# Antibody Fv variants against a fibronectin type-III domain of usherin

Target, a fibronectin type-III domain of human usherin: PEGIPSPELFSDTPTSVIISWQPPTHPNGLVENFTIERRVKGKEEVTTLVTLPRSHSMRFIDKTSALSPWTKYEYRVLMSTLHGGTNSSAWVEVTTRPS

Starting Fv: VH: QVQLVQSGAEVKKPGASVKVSCKASGYTLKYSDSHWVRQAPGQGLEWMGRISIYSGETKYAPRLQDRVTMTRDTSTSTVYMELSSLRSEDTAVYYCARSVVDVILYWGQGTTVTVSS VL: DVVMTQSPLSLPVTLGQPASISCKSSQSLLDKDGYNNLNWFQQRPGQSPRRLIYWGSNRASGVPDRFSGSGSGTDFTLKISRVEAEDVGVYYCMQSYSEPWTFGQGTRLEIK

The predicted pose of the binder on its target:
């Protein structure tokens, strides 16, 4: 798929982030799944949080114990389609709320 | 920090229309919906409808769908709710609210609309 | 339309005592993703509604931990473990499972 919109991110609490996204503008086939990835800003290690089926709503909440208050994280969404393969959005930054 | 600031109080006669604005300040979520909820004096809350900030798509409560119109102006981060053919029972405080999917995150301060002859 | 029924409608409570508010829906609010699309709001006198709980049990930012939400499907409960004077107001449940979104009648909490 092409034209993967950047997700929107909202830190609801100091250790949670709500992620929402939209389908690709050029899907090149049926969307099969969405994968949510996270990293700490400035670090290269990428954490795969979840892979969601196409039937799942386009929202997810990251409440993992790995999140620290007042800390910058980046998230992206990967989308897979049958004939378009897998592609990703840009990384988007969010700062968790202070405790 | 997002704040939703609504336009001021209105007094209208039956049969008139009212247009209430709701401006978002601070970071604005583009994949969000703006909702309108009203509360008649001494009464509970009634959902009137919503507009998608991203697409402009609307959905209205069936009881109001022939009298309510919602629009948005993305350049000013403002949404509008217009209610026509006003009746005395439309006297209420009108709230805007902003949601991500189905989670309401912010409420406006409310706009009092009074419909009297 | 999904009908939301709250009980009690009036809830006098002694300061420091627990309070419990029931909300029942005419159909299940558990969606295909496993979220209960049930919300709780507090409206203090003269103020706009304030978010308390979303998805049945998730406490919103800035809400004291004495507030908790529980339940699933059609039956939901809001609990306040120890009522404080600032908790006076009306509490509403709202379903966000299907449009039109609908509210319960409200529960007025008063200090006796």

The site is a stretch of strands and their adjoining loops. On the target, hydrophobic Phe10, Ile18 and Ile61 lie among acidic Glu8 and Asp12 and basic Arg59, Lys63 and Arg97, with a polar loop running from Ser55 to Ser57. In the starting design, CDR-H1 meets target Glu8, CDR-H3 reaches Phe10 and Arg59, CDR-L1 covers Arg59 and the polar loop, and CDR-L2 spans Asp12, Ile61, Lys63 and Arg97.

All structures and binding outcomes here are computed predictions, with no experiment behind them. Numbering is sequential along each chain. Each mutant is compared with the baseline, the best design up to that point.

## The light chain around target Arg59

The mutant with light-chain K32P and Y35I is predicted to keep about the affinity of the baseline. In CDR-L1, proline gives up the lysine's hydrogen bond to the backbone of target Ser55, and isoleucine only grazes target Arg59, against which the tyrosine lies. A new hydrogen bond from light-chain Asn37 to that arginine may compensate. The starting design remains the baseline.

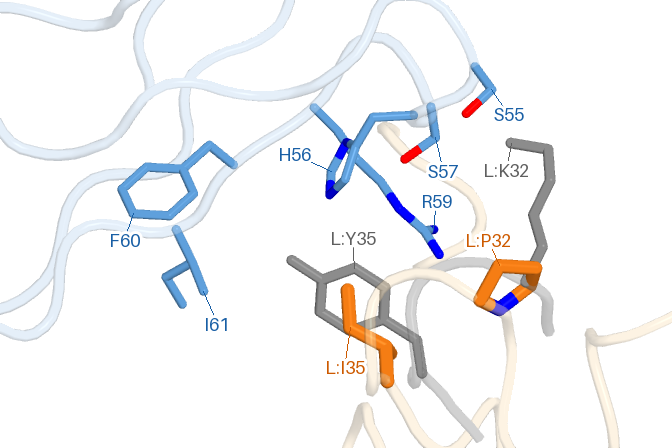
Light-chain K32P and Y35I near target Ser55 and Arg59, with old side chains gray, new ones orange and target residues blue. These views use one predicted model apiece and draw its polar contacts as dashes; the discussion ignores those that don't recur across predictions.

Predicted engagement of the target wanes with light-chain Y35R and R59N. The mutant has no reliable pose, so its contacts are unknown. Position 35 now sets a positive charge where tyrosine rests on target Arg59, making repulsion plausible, while the arginine removed from CDR-L2 only brushes target Asp12 and Thr13.

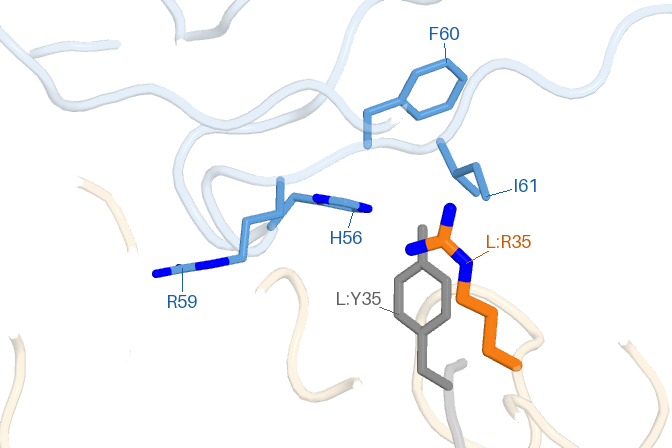
Light-chain Y35R beside target His56, Arg59, Phe60 and Ile61.

Swapped into the baseline alone, light-chain R59N leaves predicted binding about the same and is not kept. Asparagine, like arginine, makes only marginal contact with target Asp12 and Thr13. This points to Y35R as the likely liability in the preceding pair.

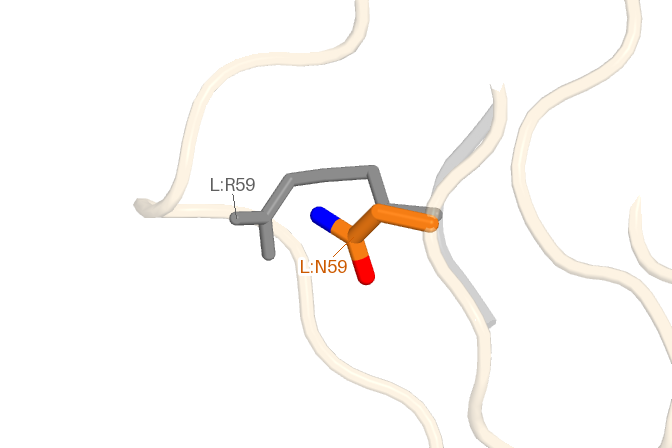
Light-chain R59N, with no target residue close enough to be drawn.

## CDR-H3 and its neighbors over the target strands

The mutant with heavy-chain V100W and light-chain N37M is predicted to gain a great deal of affinity. In CDR-H3, valine scarcely reaches target Ile18 and Ser20, whereas tryptophan lies across Glu8, Leu9, Phe10, Ile18 and Ser20 and hydrogen bonds to Glu8. An indole suits this mixed surface, offering a broad ring to the hydrophobic residues and an NH donor to the glutamate.

Light-chain position 37 stays at the fringe of target Arg59. Elsewhere, light-chain Tyr54 picks up target Ile18 and light-chain Lys32 bonds to target Ser57, while heavy-chain Tyr31 leaves target Trp21. The contacts suggest that tryptophan matters most, but neither substitution is tested alone. Both enter the baseline.

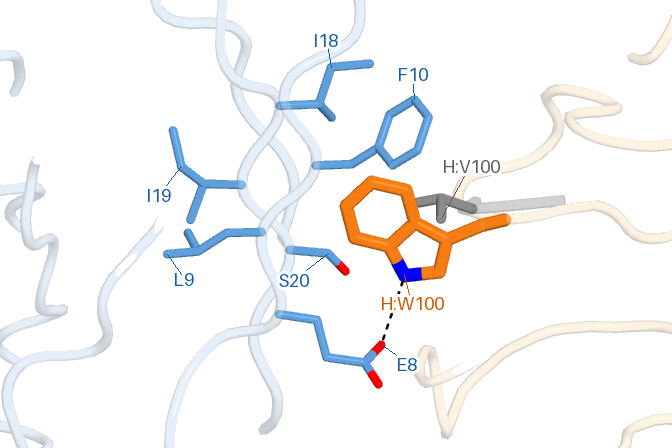
Heavy-chain V100W with target Glu8, Leu9, Phe10, Ile18 and Ser20.

Modelled engagement falls sharply with heavy-chain L29F and light-chain K32S. The CDR-H1 phenylalanine retains leucine's contact with target Glu8 and adds Phe10, but the short serine loses lysine's hydrogen bonds to target Ser55 and Ser57. Since the earlier proline mutant tolerates losing this lysine, those bonds may not be the whole explanation.

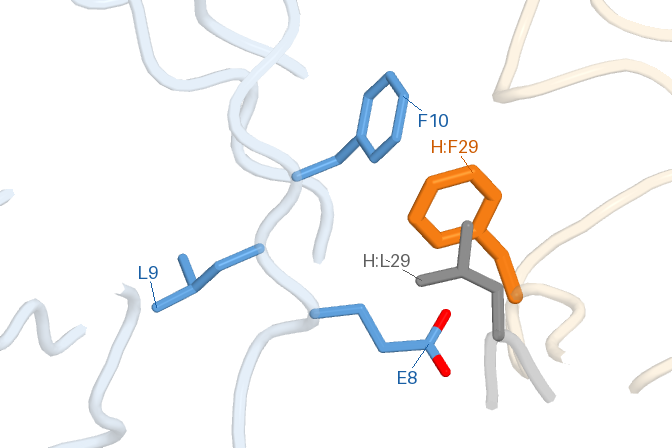
Heavy-chain L29F next to target Glu8, Leu9 and Phe10.

Introduced together, light-chain Y35N and W55Y impair predicted binding. Asparagine largely loses the contact with target Arg59. In CDR-L2, the new tyrosine stays on target Ile61 and hydrogen bonds to Arg59 in place of tryptophan's packing. Heavy-chain Trp100 also trades target Glu8 and Leu9 for Arg59 and Ile61, suggesting that the larger light-chain rings help keep it in place.

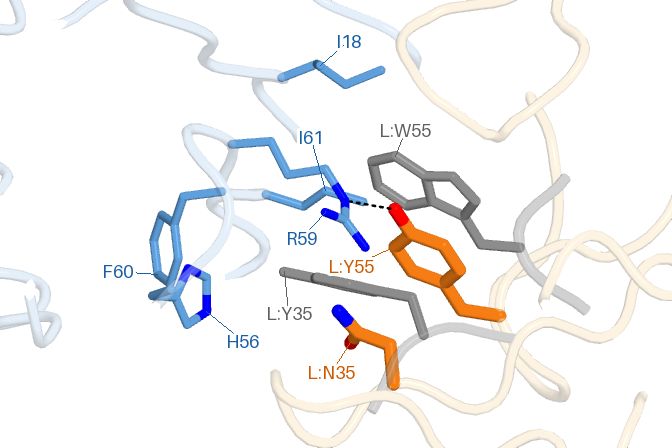
Light-chain Y35N and W55Y around target Ile18, Arg59 and Ile61.

## CDR-H1 at target Glu8 and the light-chain loop contacts

The heavy-chain L29R and Y31H mutant is expected to lose affinity. Arginine exchanges leucine's contact with target Glu8 for contact with Phe10 and a hydrogen bond to the Leu9 backbone, forming no salt bridge. Histidine still touches target Glu8 and Gln22, but the backbone hydrogen bond from position 31 to Glu8 disappears. A looser hold on that glutamate may explain the decline.

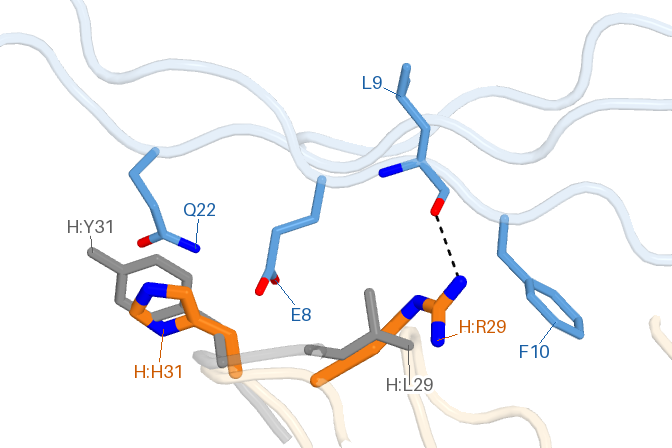
Heavy-chain L29R and Y31H with target Glu8, Leu9, Phe10 and Gln22.

Computed engagement drops steeply with heavy-chain Y31F and light-chain S61E. Phenylalanine preserves the tyrosine's contacts and adds target Trp21. In CDR-L2, glutamate forms a salt bridge with target Arg97 but forfeits serine's packing and hydrogen bonds with Asp12. A longer, negative side chain probably fits poorly beside that aspartate. Heavy-chain Leu105 also comes off target Phe10, and light-chain Tyr35 off target Arg59.

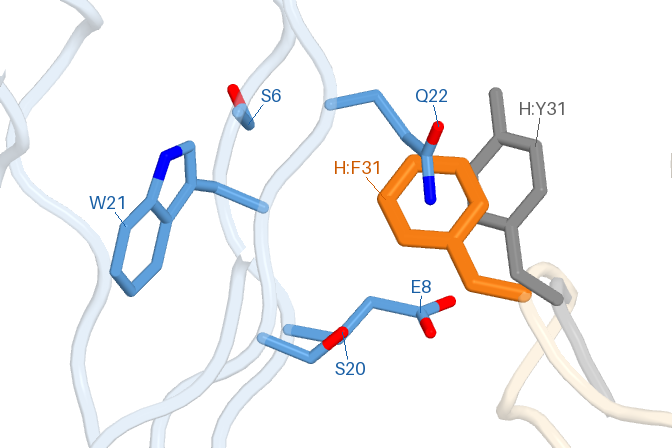
Heavy-chain Y31F near target Glu8, Trp21 and Gln22.

Placed in the baseline, light-chain D33E and S61D severely impair predicted binding, and no dependable pose emerges. The first lengthens a CDR-L1 side chain that sits on target His56 and hydrogen bonds to Ser57. The second again brings an acid to target Asp12. Either could be responsible.

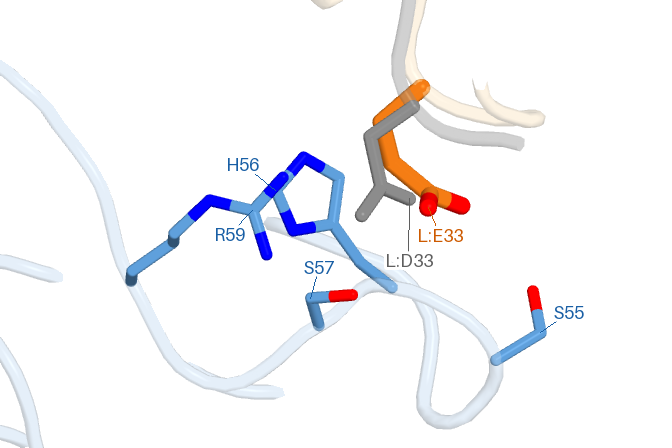
Light-chain D33E laid onto the baseline pose, near target Ser55, His56, Ser57 and Arg59.

The heavy-chain L29D mutant is predicted to lose much of its affinity. It cannot be placed on the target with confidence, but here a single substitution accounts for the loss. Leucine rests against target Glu8, so aspartate would remove nonpolar surface and probably bring two negative charges together.

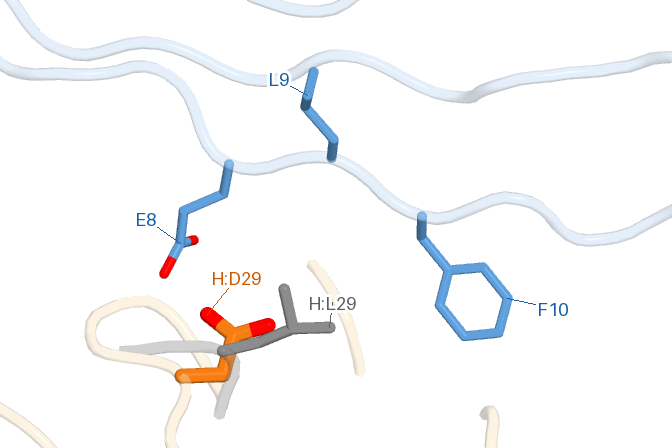
Heavy-chain L29D laid onto the baseline pose, near target Glu8, Leu9 and Phe10.

Predicted engagement weakens greatly with light-chain D33L and A60R, again without a trustworthy pose. Leucine cannot reproduce aspartate's side-chain hydrogen bonds to target Ser57, and arginine adds bulk in CDR-L2 where alanine just skims target Asp12. Their effects cannot be separated, and the baseline stands.

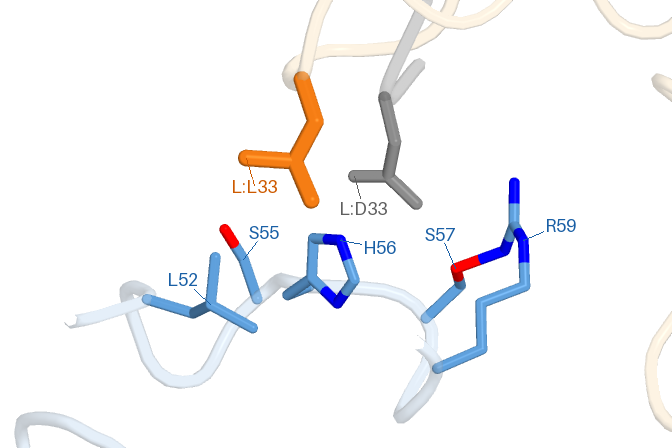
Light-chain D33L beside target Ser55, His56, Ser57 and Arg59.

## The flanks at target Lys63 and Gln22

Swapped into the baseline, light-chain S57D boosts predicted binding. This CDR-L2 serine has no stable contact with the target, and aspartate comes only just within reach of target Lys63. No salt bridge is modelled, so the likely benefit is longer-range attraction between opposite charges, gained without sacrificing an existing contact. S57D is carried forward.

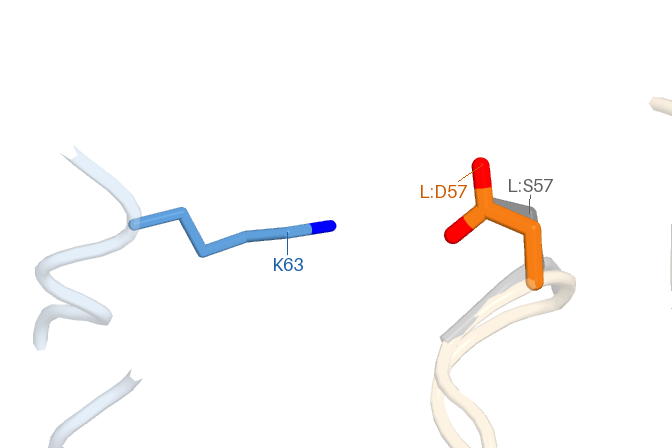
Light-chain S57D and target Lys63.

The heavy-chain Y31T mutant is expected to lose affinity. Threonine still touches target Glu8, hydrogen bonding through its side chain instead of its backbone, but it lacks the ring's reach to Gln22. Light-chain Ser61 also loses the bond from its backbone to target Asp12. Reduced coverage is a plausible cause, and tyrosine stays.

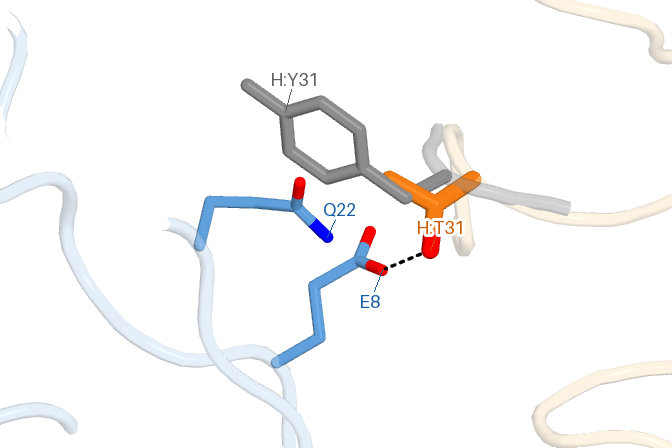
Heavy-chain Y31T with target Glu8 and Gln22.

## The target's polar loop and adjoining strands

Predicted engagement intensifies with heavy-chain V103I and light-chain D31P. The CDR-H3 isoleucine just reaches target Ile18, where valine has no lasting contact, while proline removes a CDR-L1 salt bridge to target Arg59. The backbone of heavy-chain Val101 now hydrogen bonds to that arginine.

Light-chain Asp33 also rearranges, replacing its side-chain bonds to target Ser57 with a backbone-to-backbone bond, and bonding to target Ser55 as light-chain Lys32 lets go. Proline may favor this loop shape, although its contribution is not isolated from the isoleucine's. Both substitutions join the baseline.

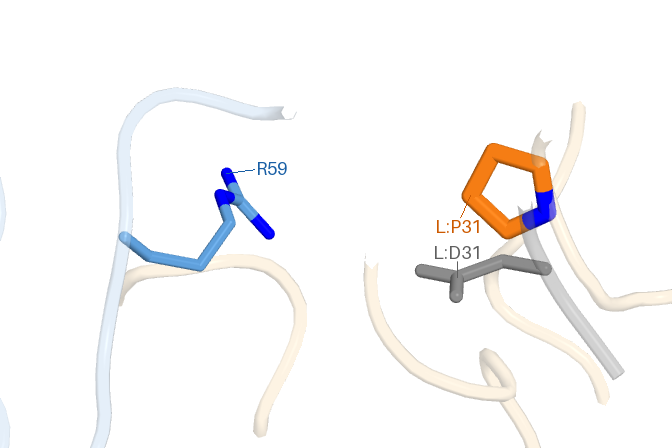
Light-chain D31P beside target Arg59.

Added to this baseline, light-chain D33M and A60N greatly impair computed binding. Methionine keeps the backbone bond to target Ser57 and lies against Pro53, Ser55 and His56, but loses aspartate's hydrogen bond to Ser55. Position 60 remains peripheral to target Asp12, while neighboring light-chain Ser61 stops packing against it. The added nonpolar contact apparently cannot offset these losses.

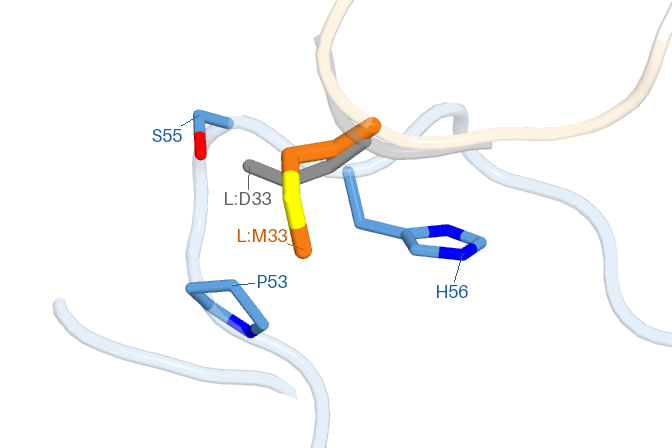
Light-chain D33M with target Pro53, Ser55 and His56.

The mutant with heavy-chain W100K and light-chain D33Q is predicted to suffer a large loss of affinity, and it adopts a different pose. Lysine touches target Ile18 and forms a salt bridge with Asp12, abandoning the rest of tryptophan's footprint. Glutamine leaves the polar loop for target Thr48, Val50 and Thr51. Changing both positions seems to remove what holds the original orientation.

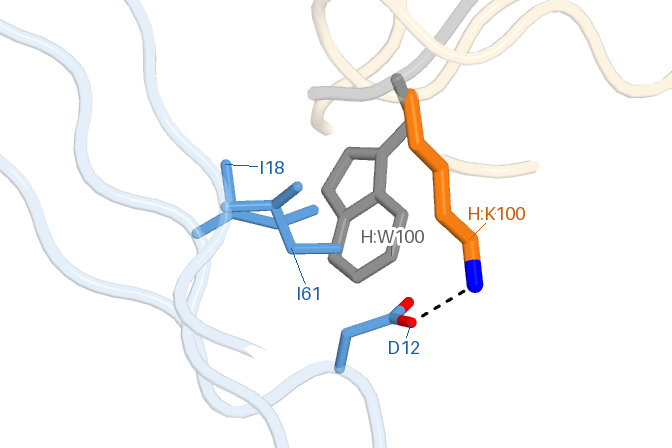
Heavy-chain W100K near target Asp12, Ile18 and Ile61, with the baseline binder laid onto the mutant's pose.

Modelled engagement declines steeply with heavy-chain Y31Q and light-chain W55D. Glutamine holds target Glu8 but loses Gln22. Aspartate gains a salt bridge to target Arg59 at the cost of tryptophan's packing across Ile18, Arg59 and Ile61, probably leaving hydrophobic surface poorly covered. The backbone bonds from heavy-chain Val101 to target Arg59 and from light-chain Asp33 to target Ser57 also vanish.

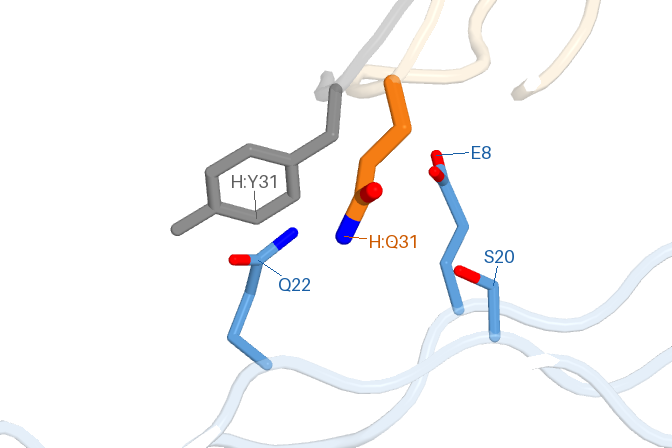
Heavy-chain Y31Q near target Glu8, Ser20 and Gln22.

## The whole interface

The best design of the series carries heavy-chain V100W and V103I with light-chain D31P, N37M and S57D. Its predicted binding is far better than that of the starting Fv, and its interface is modelled with confidence.

Final Fv: VH: QVQLVQSGAEVKKPGASVKVSCKASGYTLKYSDSHWVRQAPGQGLEWMGRISIYSGETKYAPRLQDRVTMTRDTSTSTVYMELSSLRSEDTAVYYCARSWVDIILYWGQGTTVTVSS VL: DVVMTQSPLSLPVTLGQPASISCKSSQSLLPKDGYNMLNWFQQRPGQSPRRLIYWGDNRASGVPDRFSGSGSGTDFTLKISRVEAEDVGVYYCMQSYSEPWTFGQGTRLEIK

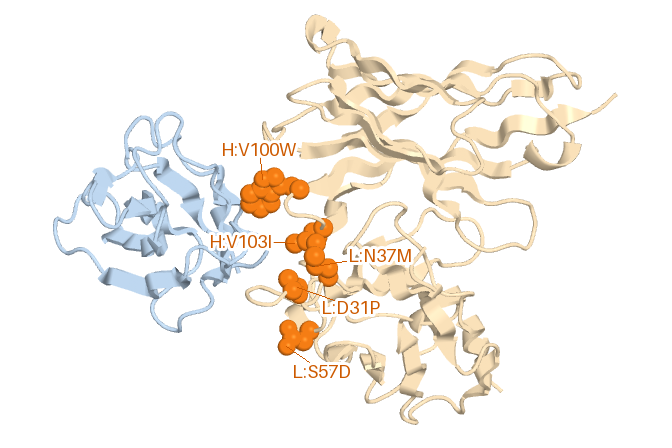
The final complex, with the target pale blue, the binder pale orange and side chains that differ from the start as orange spheres.

The predictions favor large aromatic side chains over the strands: heavy-chain Trp100 across target Glu8, Phe10 and Ile18, and light-chain Tyr35 and Trp55 on target Arg59 and Ile61. Beside target Glu8, they favor heavy-chain Leu29 and Tyr31, the latter also reaching Gln22.

At the target's loops, short polar side chains are preferred: light-chain Asp33 at target Ser55 to Ser57, light-chain Ser61 at target Asp12, and light-chain Asp57 near target Lys63. Light-chain Arg51 and Tyr54 also hold target Asp12, and heavy-chain Asp102 pairs with target Arg59, though none of these three is varied.

The predictions disfavor acids at heavy-chain 29 or light-chain 61, arginine at light-chain 35, and replacement of light-chain Asp33 or either interface tryptophan, with much of this evidence coming from paired substitutions. A complementary charge looks most useful at an unengaged position, since mutants that give up established packing or hydrogen bonds for a salt bridge are predicted to bind less well.